Engineer: An arginine stands on a helix of our target, a caspase family protein from Enterobacteriaceae, with a strand nearby. The binder is a nanobody, numbered sequentially along its chain.

The target is: AETRVALVLGSGTYQTNPLPNALNNAGLIAQTLRDLGFSTVEGADLPQAELRGAVANFMTKVREAGPDSIIFVYLSGLGLQHD

The starting nanobody is: QVKLEESGGGLVQAGGSLRLSCAASERRSSIYGMAWFRQAPGAEREFVAVIHWYNGDTYYADSVKGRFTISRDNAKVTVYLQMNNLKREDTAVYFCAVGSYFSDYDKPEDYDYWGQGTQVTVSS

Modelled complex:
Amino acid sequence: AETRVALVLGSGTYQTNPLPNALNNAGLIAQTLRDLGFSTVEGADLPQAELRGAVANFMTKVREAGPDSIIFVYLSGLGLQHD
Amino acid sequence: QVKLEESGGGLVQAGGSLRLSCAASERRSSIYGMAWFRQAPGAEREFVAVIHWYNGDTYYADSVKGRFTISRDNAKVTVYLQMNNLKREDTAVYFCAVGSYFSDYDKPEDYDYWGQGTQVTVSS
Repeated sequence: AETRVALVLGSGTYQTNPLPNALNNAGLIAQTLRDLGFSTVEGADLPQAELRGAVANFMTKVREAGPDSIIFVYLSGLGLQHD
Repeated sequence: QVKLEESGGGLVQAGGSLRLSCAASERRSSIYGMAWFRQAPGAEREFVAVIHWYNGDTYYADSVKGRFTISRDNAKVTVYLQMNNLKREDTAVYFCAVGSYFSDYDKPEDYDYWGQGTQVTVSS
């Protein structure tokens, strides 16, 4: 069967008031991909160590999905670009 | 870095109820999911419940569905687990966990920070 795997990383500010930024494009895209059957790794404003963890998790999913899988990557203004 | 402190564990009779709390502090990392896992003596850590921090979606292990409810208080950065109709097989140390990304929510390796655990014991 066709396996669908996605990585969705977006920008935003997550401190004490995250709600407006939590409705940003990355969150909507991740939900849409899950509705389309994608096993989705979703993150925002990840520091370097946590970013590595998310990418490693995604790569494990890709390895497990096999050669006929569909892979989708969405990257939008990663917070680490200015850190 | 997220520091997690669980509370609310204890001894309860079968059929009873208990409410666990887990407060996050020293928040220097993203919180995308907060979850409860449990571990009985001699067993592997088992997923119980998780809440997606921003959209509020909840997911439960089949063994607790309908009996446990996870909820959150965004202002206090606290997650709760309401456990009703407790059974002997619910006896375990319950761990709070935080993930900085949201993925396969039932895998312990996807969670970055863990509490020390709180014991729940269900007597007959």

Analyst: That arginine is the target's Arg34. All structures and binding changes here are computed predictions, with nothing measured at the bench.

Engineer: What does Ser103→Asp do in the binder's CDR3?

Analyst: It is expected to reduce affinity. Neither this variant nor the starting design has a reliable placement on the target, so contacts cannot say why.

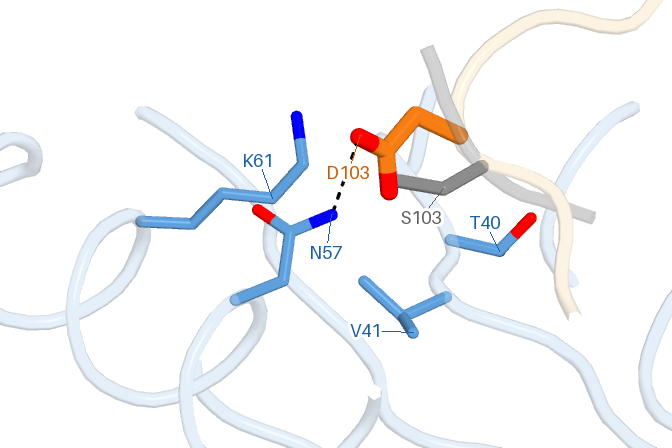
Ser103→Asp beside target Asn57 and Lys61, with the old side chain gray, the new one orange and target residues blue. Here and below, any dashes link polar atoms that lie close in one sampled model; a bond that most other predictions lack is treated as absent in the text.

Engineer: And Phe102→Ser, next door?

Analyst: Predicted affinity falls. The edit removes an aromatic ring, but the pose remains too uncertain to interpret. We keep the starting design.

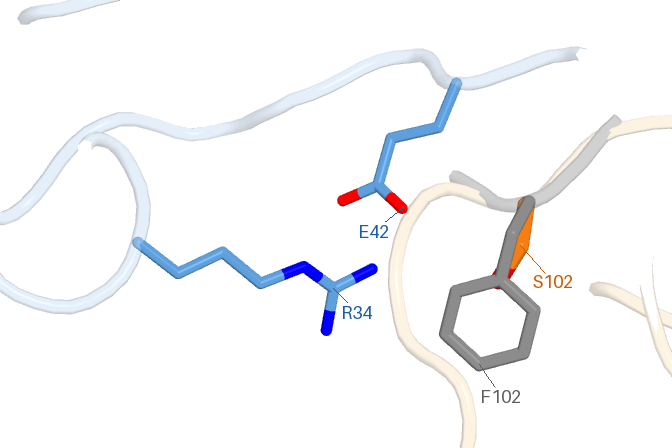
Phe102→Ser with target Arg34 and Glu42.

Engineer: What about Tyr32→Met and Gly33→Leu in CDR1, with Tyr54→Phe in CDR2?

Analyst: Together they are expected to enhance affinity, giving the best design so far. A credible pose emerges, with Met32 lying against the target's strand at Gly43 and Ala44, while Leu33 and Phe54 make no consistent contact. A flexible, nonpolar methionine may suit those small residues, but no single edit can take the credit.

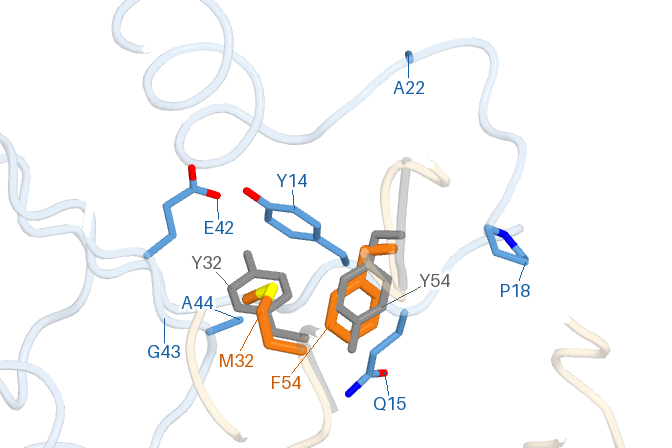
Tyr32→Met and Tyr54→Phe with target Glu42, Gly43 and Ala44.

Engineer: From there, Ser103→Thr?

Analyst: This should enhance affinity, by the prediction, and is carried forward. Serine hydrogen-bonds to the target's helical Asn57. Threonine keeps that bond and also nestles against Asn57, probably thanks to its extra methyl group.

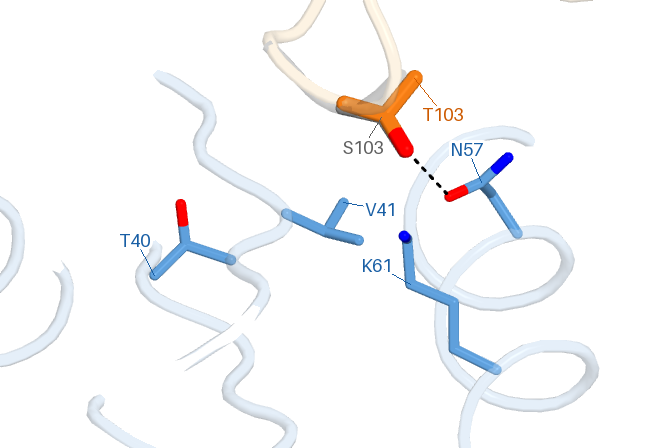
Ser103→Thr with target Asn57 and Lys61.

Engineer: How do Ser30→Arg, Met32→Arg and Asn55→Lys fare together?

Analyst: A large reduction in affinity is expected, and the pose becomes unreliable. Ser30 had hydrogen-bonded to target Glu50 through backbone and side chain, Met32 had covered the strand, and Asn55 had grazed target Arg34. Any of these new positive charges could be responsible.

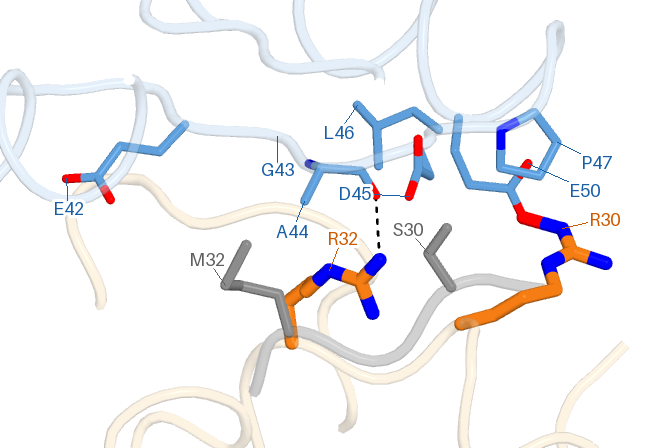
Ser30→Arg and Met32→Arg with the target's Glu42 to Pro47 stretch and Glu50.

Engineer: What about Tyr59→Trp in CDR2?

Analyst: It is expected to enhance affinity, and joins the best design so far. Tyrosine had no lasting contact, whereas tryptophan just reaches target Arg34. Aromatic rings can interact favorably with arginine, though so light a touch is only a tentative explanation.

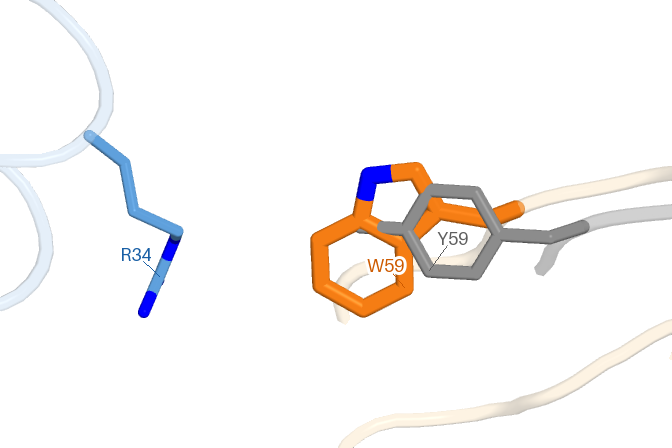
Tyr59→Trp with target Arg34.

Engineer: Suppose we make Ser30→Asp.

Analyst: Predicted affinity drops sharply, and the binder no longer docks convincingly. Serine's hydrogen bonds to target Glu50 give way to a negative charge near both Glu50 and target Asp45, so repulsion is a likely cause.

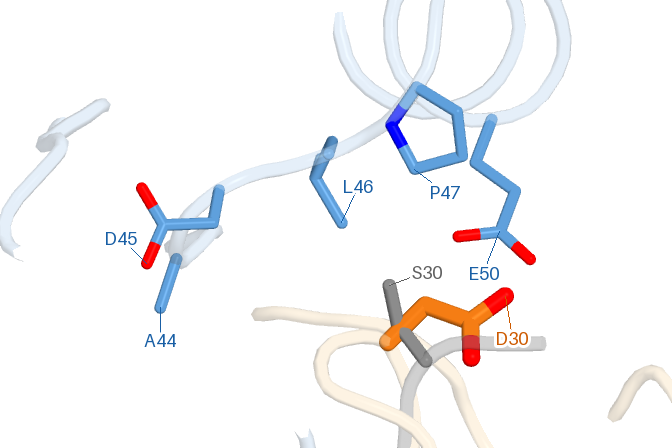
Ser30→Asp, laid onto the earlier design's pose, with target Asp45 and Glu50.

Engineer: And Ser30→Arg with Asn55→Lys and, in CDR3, Asp112→Lys?

Analyst: That combination is expected to reduce affinity. Arg30 leaves target Glu50 to rest on Asp45, while the binder's Ser100 and Tyr113 gain hydrogen bonds to Glu50. Position 55 shifts from brushing target Leu23, Gln31 and Arg34 to brushing Gly27 and Leu28. Position 112 has no regular contact either way. The edits' effects cannot be separated here.

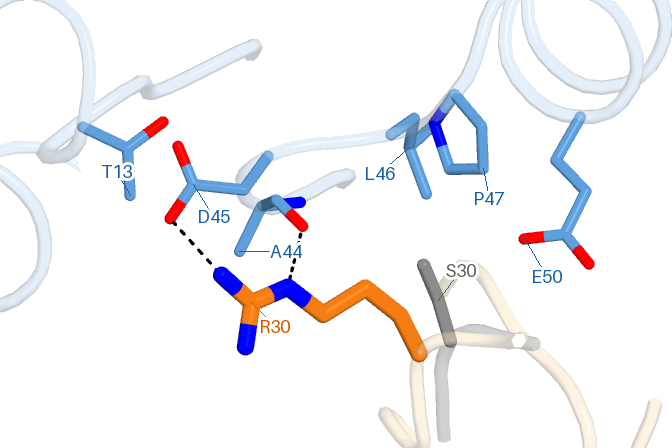
Ser30→Arg with target Asp45, Pro47 and Glu50.

Engineer: What does Met32→Arg do alone?

Analyst: It lowers expected affinity. Methionine's fit against target Gly43 and Ala44 becomes a hydrogen bond to the Ala44 backbone. The binder's Arg28 gains a salt bridge with target Glu50, but Ser30 loses its bonds there, and the binder's His52 loses its bond to target Glu42. The new polar contacts apparently fail to repay the disruption.

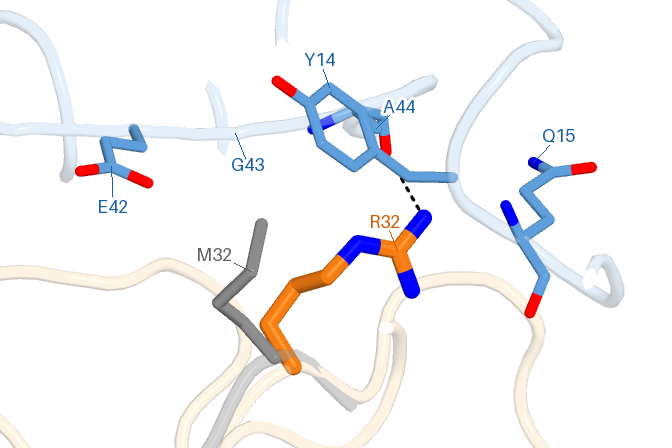
Met32→Arg with target Glu42, Gly43 and Ala44.

Engineer: How about Ser29→Ala, Met32→Ile and Thr103→His?

Analyst: They are expected to reduce affinity greatly, leaving no dependable pose. Ser29 had lightly touched target Glu50, Met32 had lain on the strand, and Thr103 had held target Asn57. Lost hydroxyls or altered shapes could each matter.

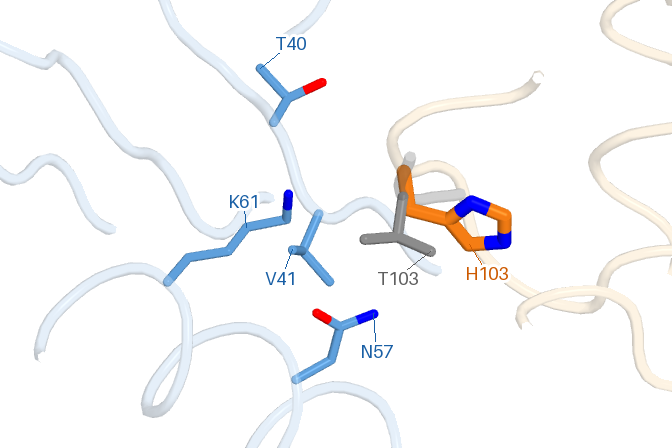
Thr103→His with target Asn57 and Lys61.

Engineer: And Asn55→Lys by itself?

Analyst: A reduction in affinity is predicted. Asparagine only skimmed target Leu23, Gln31 and Arg34. Lysine hydrogen-bonds to Gln31 and the backbone of target Gly27, but brings its positive charge close to Arg34. That repulsion plausibly outweighs the added bonds.

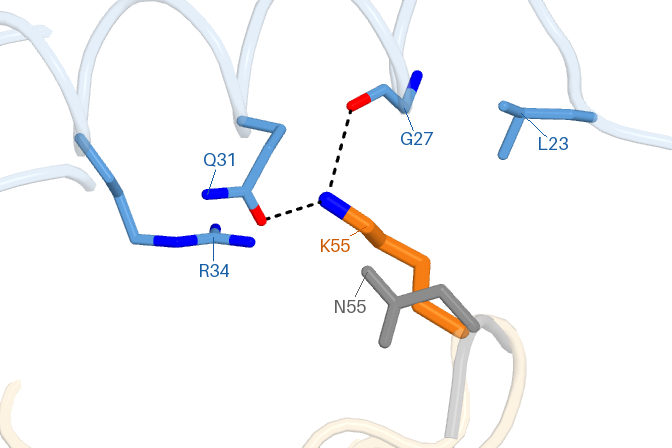
Asn55→Lys with target Gly27, Gln31 and Arg34.

Engineer: What happens with Asp57→Ser in CDR2?

Analyst: Expected affinity is essentially unchanged, so Asp57 stays. Its salt bridge with target Arg34 disappears, and serine merely grazes target Gln31. That bridge seems to contribute little overall, perhaps because water competes for both charges.

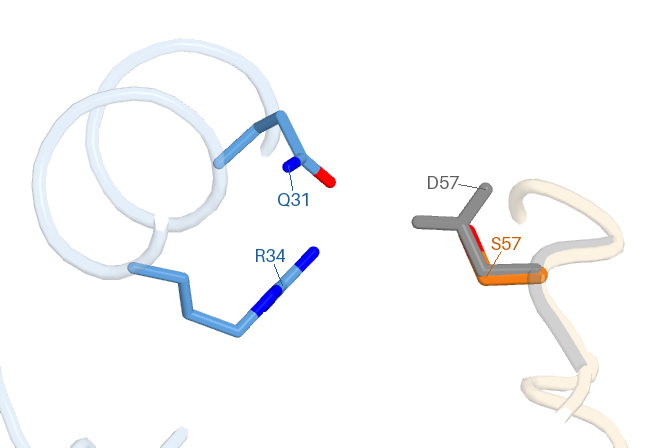
Asp57→Ser with target Gln31 and Arg34.

Engineer: What does Phe102→Ser do on the best design so far?

Analyst: Here too it is expected to reduce affinity. Phenylalanine presses against target Arg34 and Glu42 and forms a backbone-to-backbone hydrogen bond with Glu42. Serine keeps only that bond. The binder's Asp57 also loses its salt bridge, and Ser30 trades its side-chain bond with target Glu50 for one to the Ala44 backbone, while Tyr113 picks up Glu50. The ring may help seat the neighboring loops.

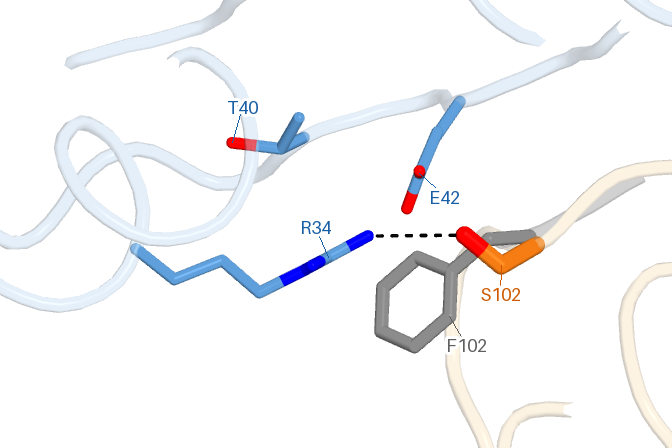
Phe102→Ser with target Arg34, Thr40 and Glu42.

Engineer: Consider Asn55→Val, Ser100→Gly and Phe102→Leu.

Analyst: Affinity is predicted to fall steeply, with no trustworthy placement left. The edits replace a light contact near target Arg34, Ser100's fit against target Glu50, and the ring on Arg34 and Glu42. Glycine may also loosen CDR3, but the blame cannot be divided.

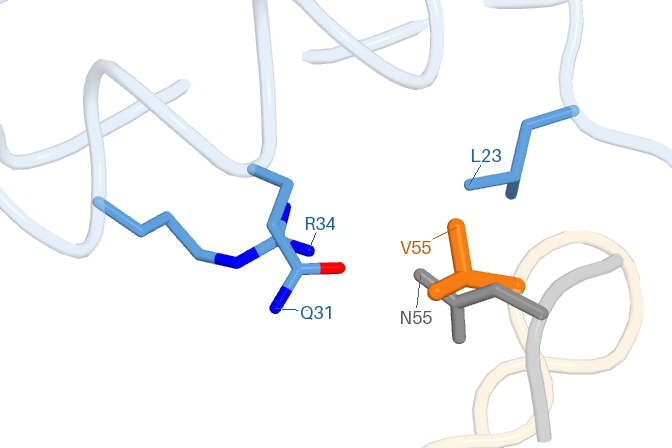
Asn55→Val, laid onto the earlier design's pose, with target Leu23, Gln31 and Arg34.

Engineer: And Tyr101→Leu in CDR3?

Analyst: This edit is expected to reduce affinity severely, and the pose becomes doubtful. Tyrosine sits between strand and helix, against target Val41, Gly53, Ala54 and Asn57, and hydrogen-bonds to the Gly53 backbone. Leucine lacks the flat ring, reach and hydroxyl, so it probably cannot fill that space.

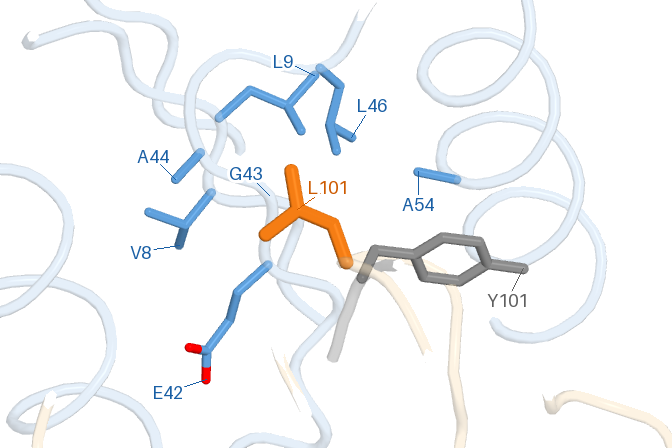
Tyr101→Leu, laid onto the earlier design's pose, with target Gly43, Leu46 and Ala54.

Engineer: What about Asn55→Asp?

Analyst: Enhanced affinity is expected, making this the best design so far. Asparagine's glancing contacts become a close fit against target Leu23 and Gln31, a hydrogen bond to Gln31 and a salt bridge with Arg34. The binder's Trp59 also settles onto Arg34. With shape nearly unchanged, charge is the likely cause, consistent with lysine's opposite effect.

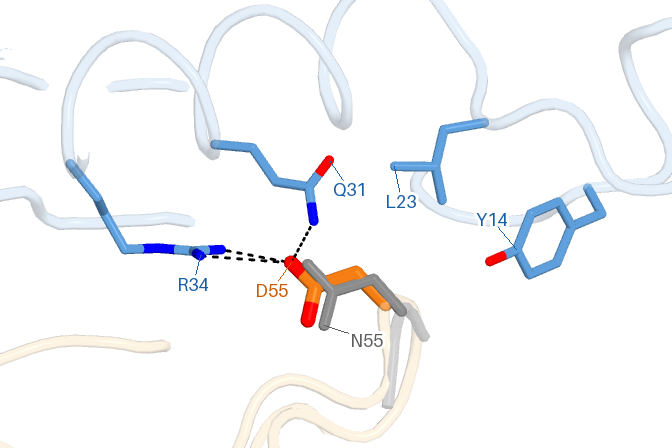
Asn55→Asp with target Leu23, Gln31 and Arg34.

Engineer: On that design, Phe102→Ile?

Analyst: It is expected to reduce affinity substantially. The ring on target Arg34 and Glu42 is gone, and no convincing pose remains. Hydrophobicity alone seems insufficient, since a branched side chain cannot offer the same flat face.

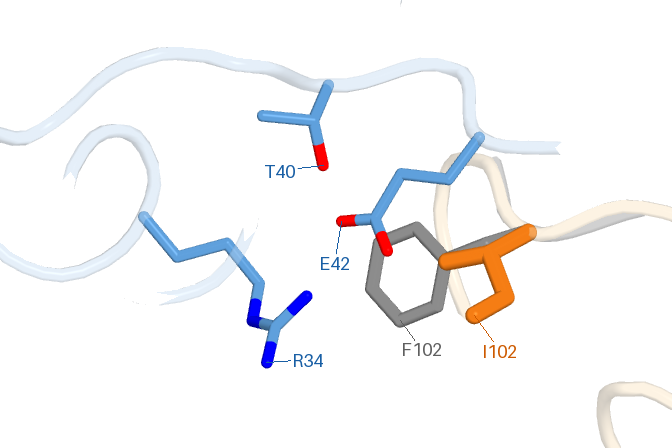
Phe102→Ile with target Arg34, Thr40 and Glu42.

Engineer: How does Ser30→Arg fare alone?

Analyst: Predicted affinity stays about level, so we keep serine. Arginine exchanges the hydrogen bonds to target Glu50 for close contact and a salt bridge with target Asp45. Meanwhile Met32 loses contact with target Glu42, and Asp55 its bond to target Gln31. Gains and losses appear to cancel, so this acidic patch tolerates arginine far better than aspartate.

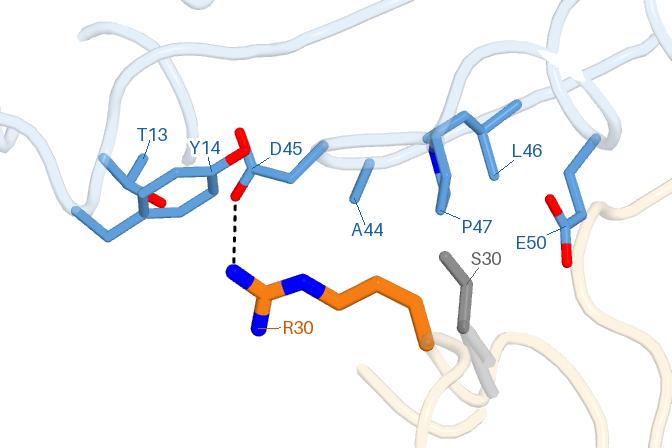
Ser30→Arg with target Asp45, Pro47 and Glu50.

Engineer: And Ser30→Arg with Met32→Arg and Asp55→Lys?

Analyst: A large loss of affinity is expected. Arg30 moves from target Glu50 to lie against Asp45 and Pro47, bonding to the Asp45 backbone. Arg32 only skims the strand that methionine covered, and Lys55 just touches target Gln31, with no bridge to Arg34. The binder's Tyr101 gains contact with target Leu46, but Ser29 loses a hydrogen bond to Glu50. The single edits point to positions 32 and 55 as the likelier causes.

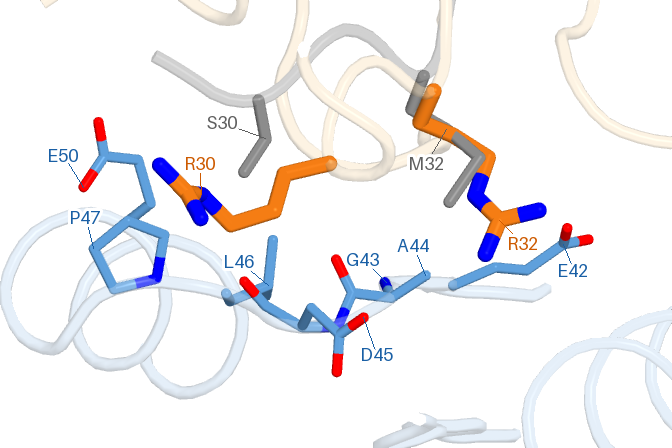
Ser30→Arg and Met32→Arg with the target's Glu42 to Pro47 stretch and Glu50.

Engineer: Which design comes out best overall?

Analyst: The one carrying Tyr32→Met, Gly33→Leu, Tyr54→Phe, Asn55→Asp, Tyr59→Trp and Ser103→Thr. It is expected to bind far more strongly than the start, with a confidently modelled interface.

Its sequence is: QVKLEESGGGLVQAGGSLRLSCAASERRSSIMLMAWFRQAPGAEREFVAVIHWFDGDTWYADSVKGRFTISRDNAKVTVYLQMNNLKREDTAVYFCAVGSYFTDYDKPEDYDYWGQGTQVTVSS

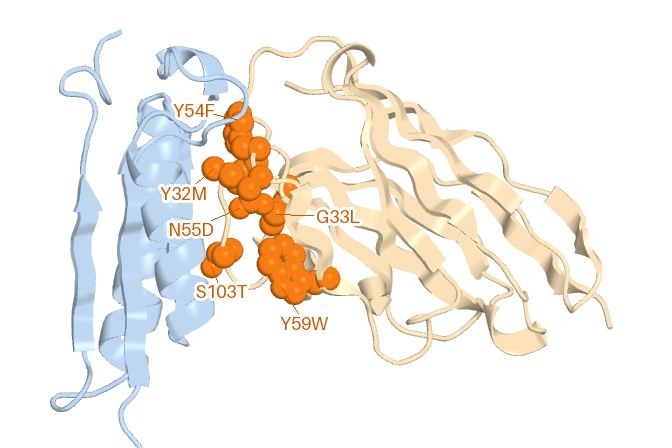
The whole final complex, with the target pale blue, the binder pale orange and side chains that differ from the start as orange spheres.

Engineer: So what does this target want from a binder?

Analyst: The predictions favor an aromatic core in CDR3, with Tyr101 between the target's strand and helix and Phe102 against target Arg34 and Glu42. Beside them, Thr103 offers a hydroxyl and a methyl to target Asn57. In CDR2, they favor Asp55 and Trp59 around Arg34, while Asp57's charge appears dispensable. In CDR1, they favor nonpolar Met32 on the strand and Ser30 bonding to target Glu50, with arginine an even trade at 30.

The binder's His52, Phe54 and Asp104 also meet target Glu42, Ala44 and Lys61 respectively, though their individual worth is untested. The predictions argue against aspartate at binder position 30, arginine at 32, lysine at 55, and giving up either ring at 101 or 102.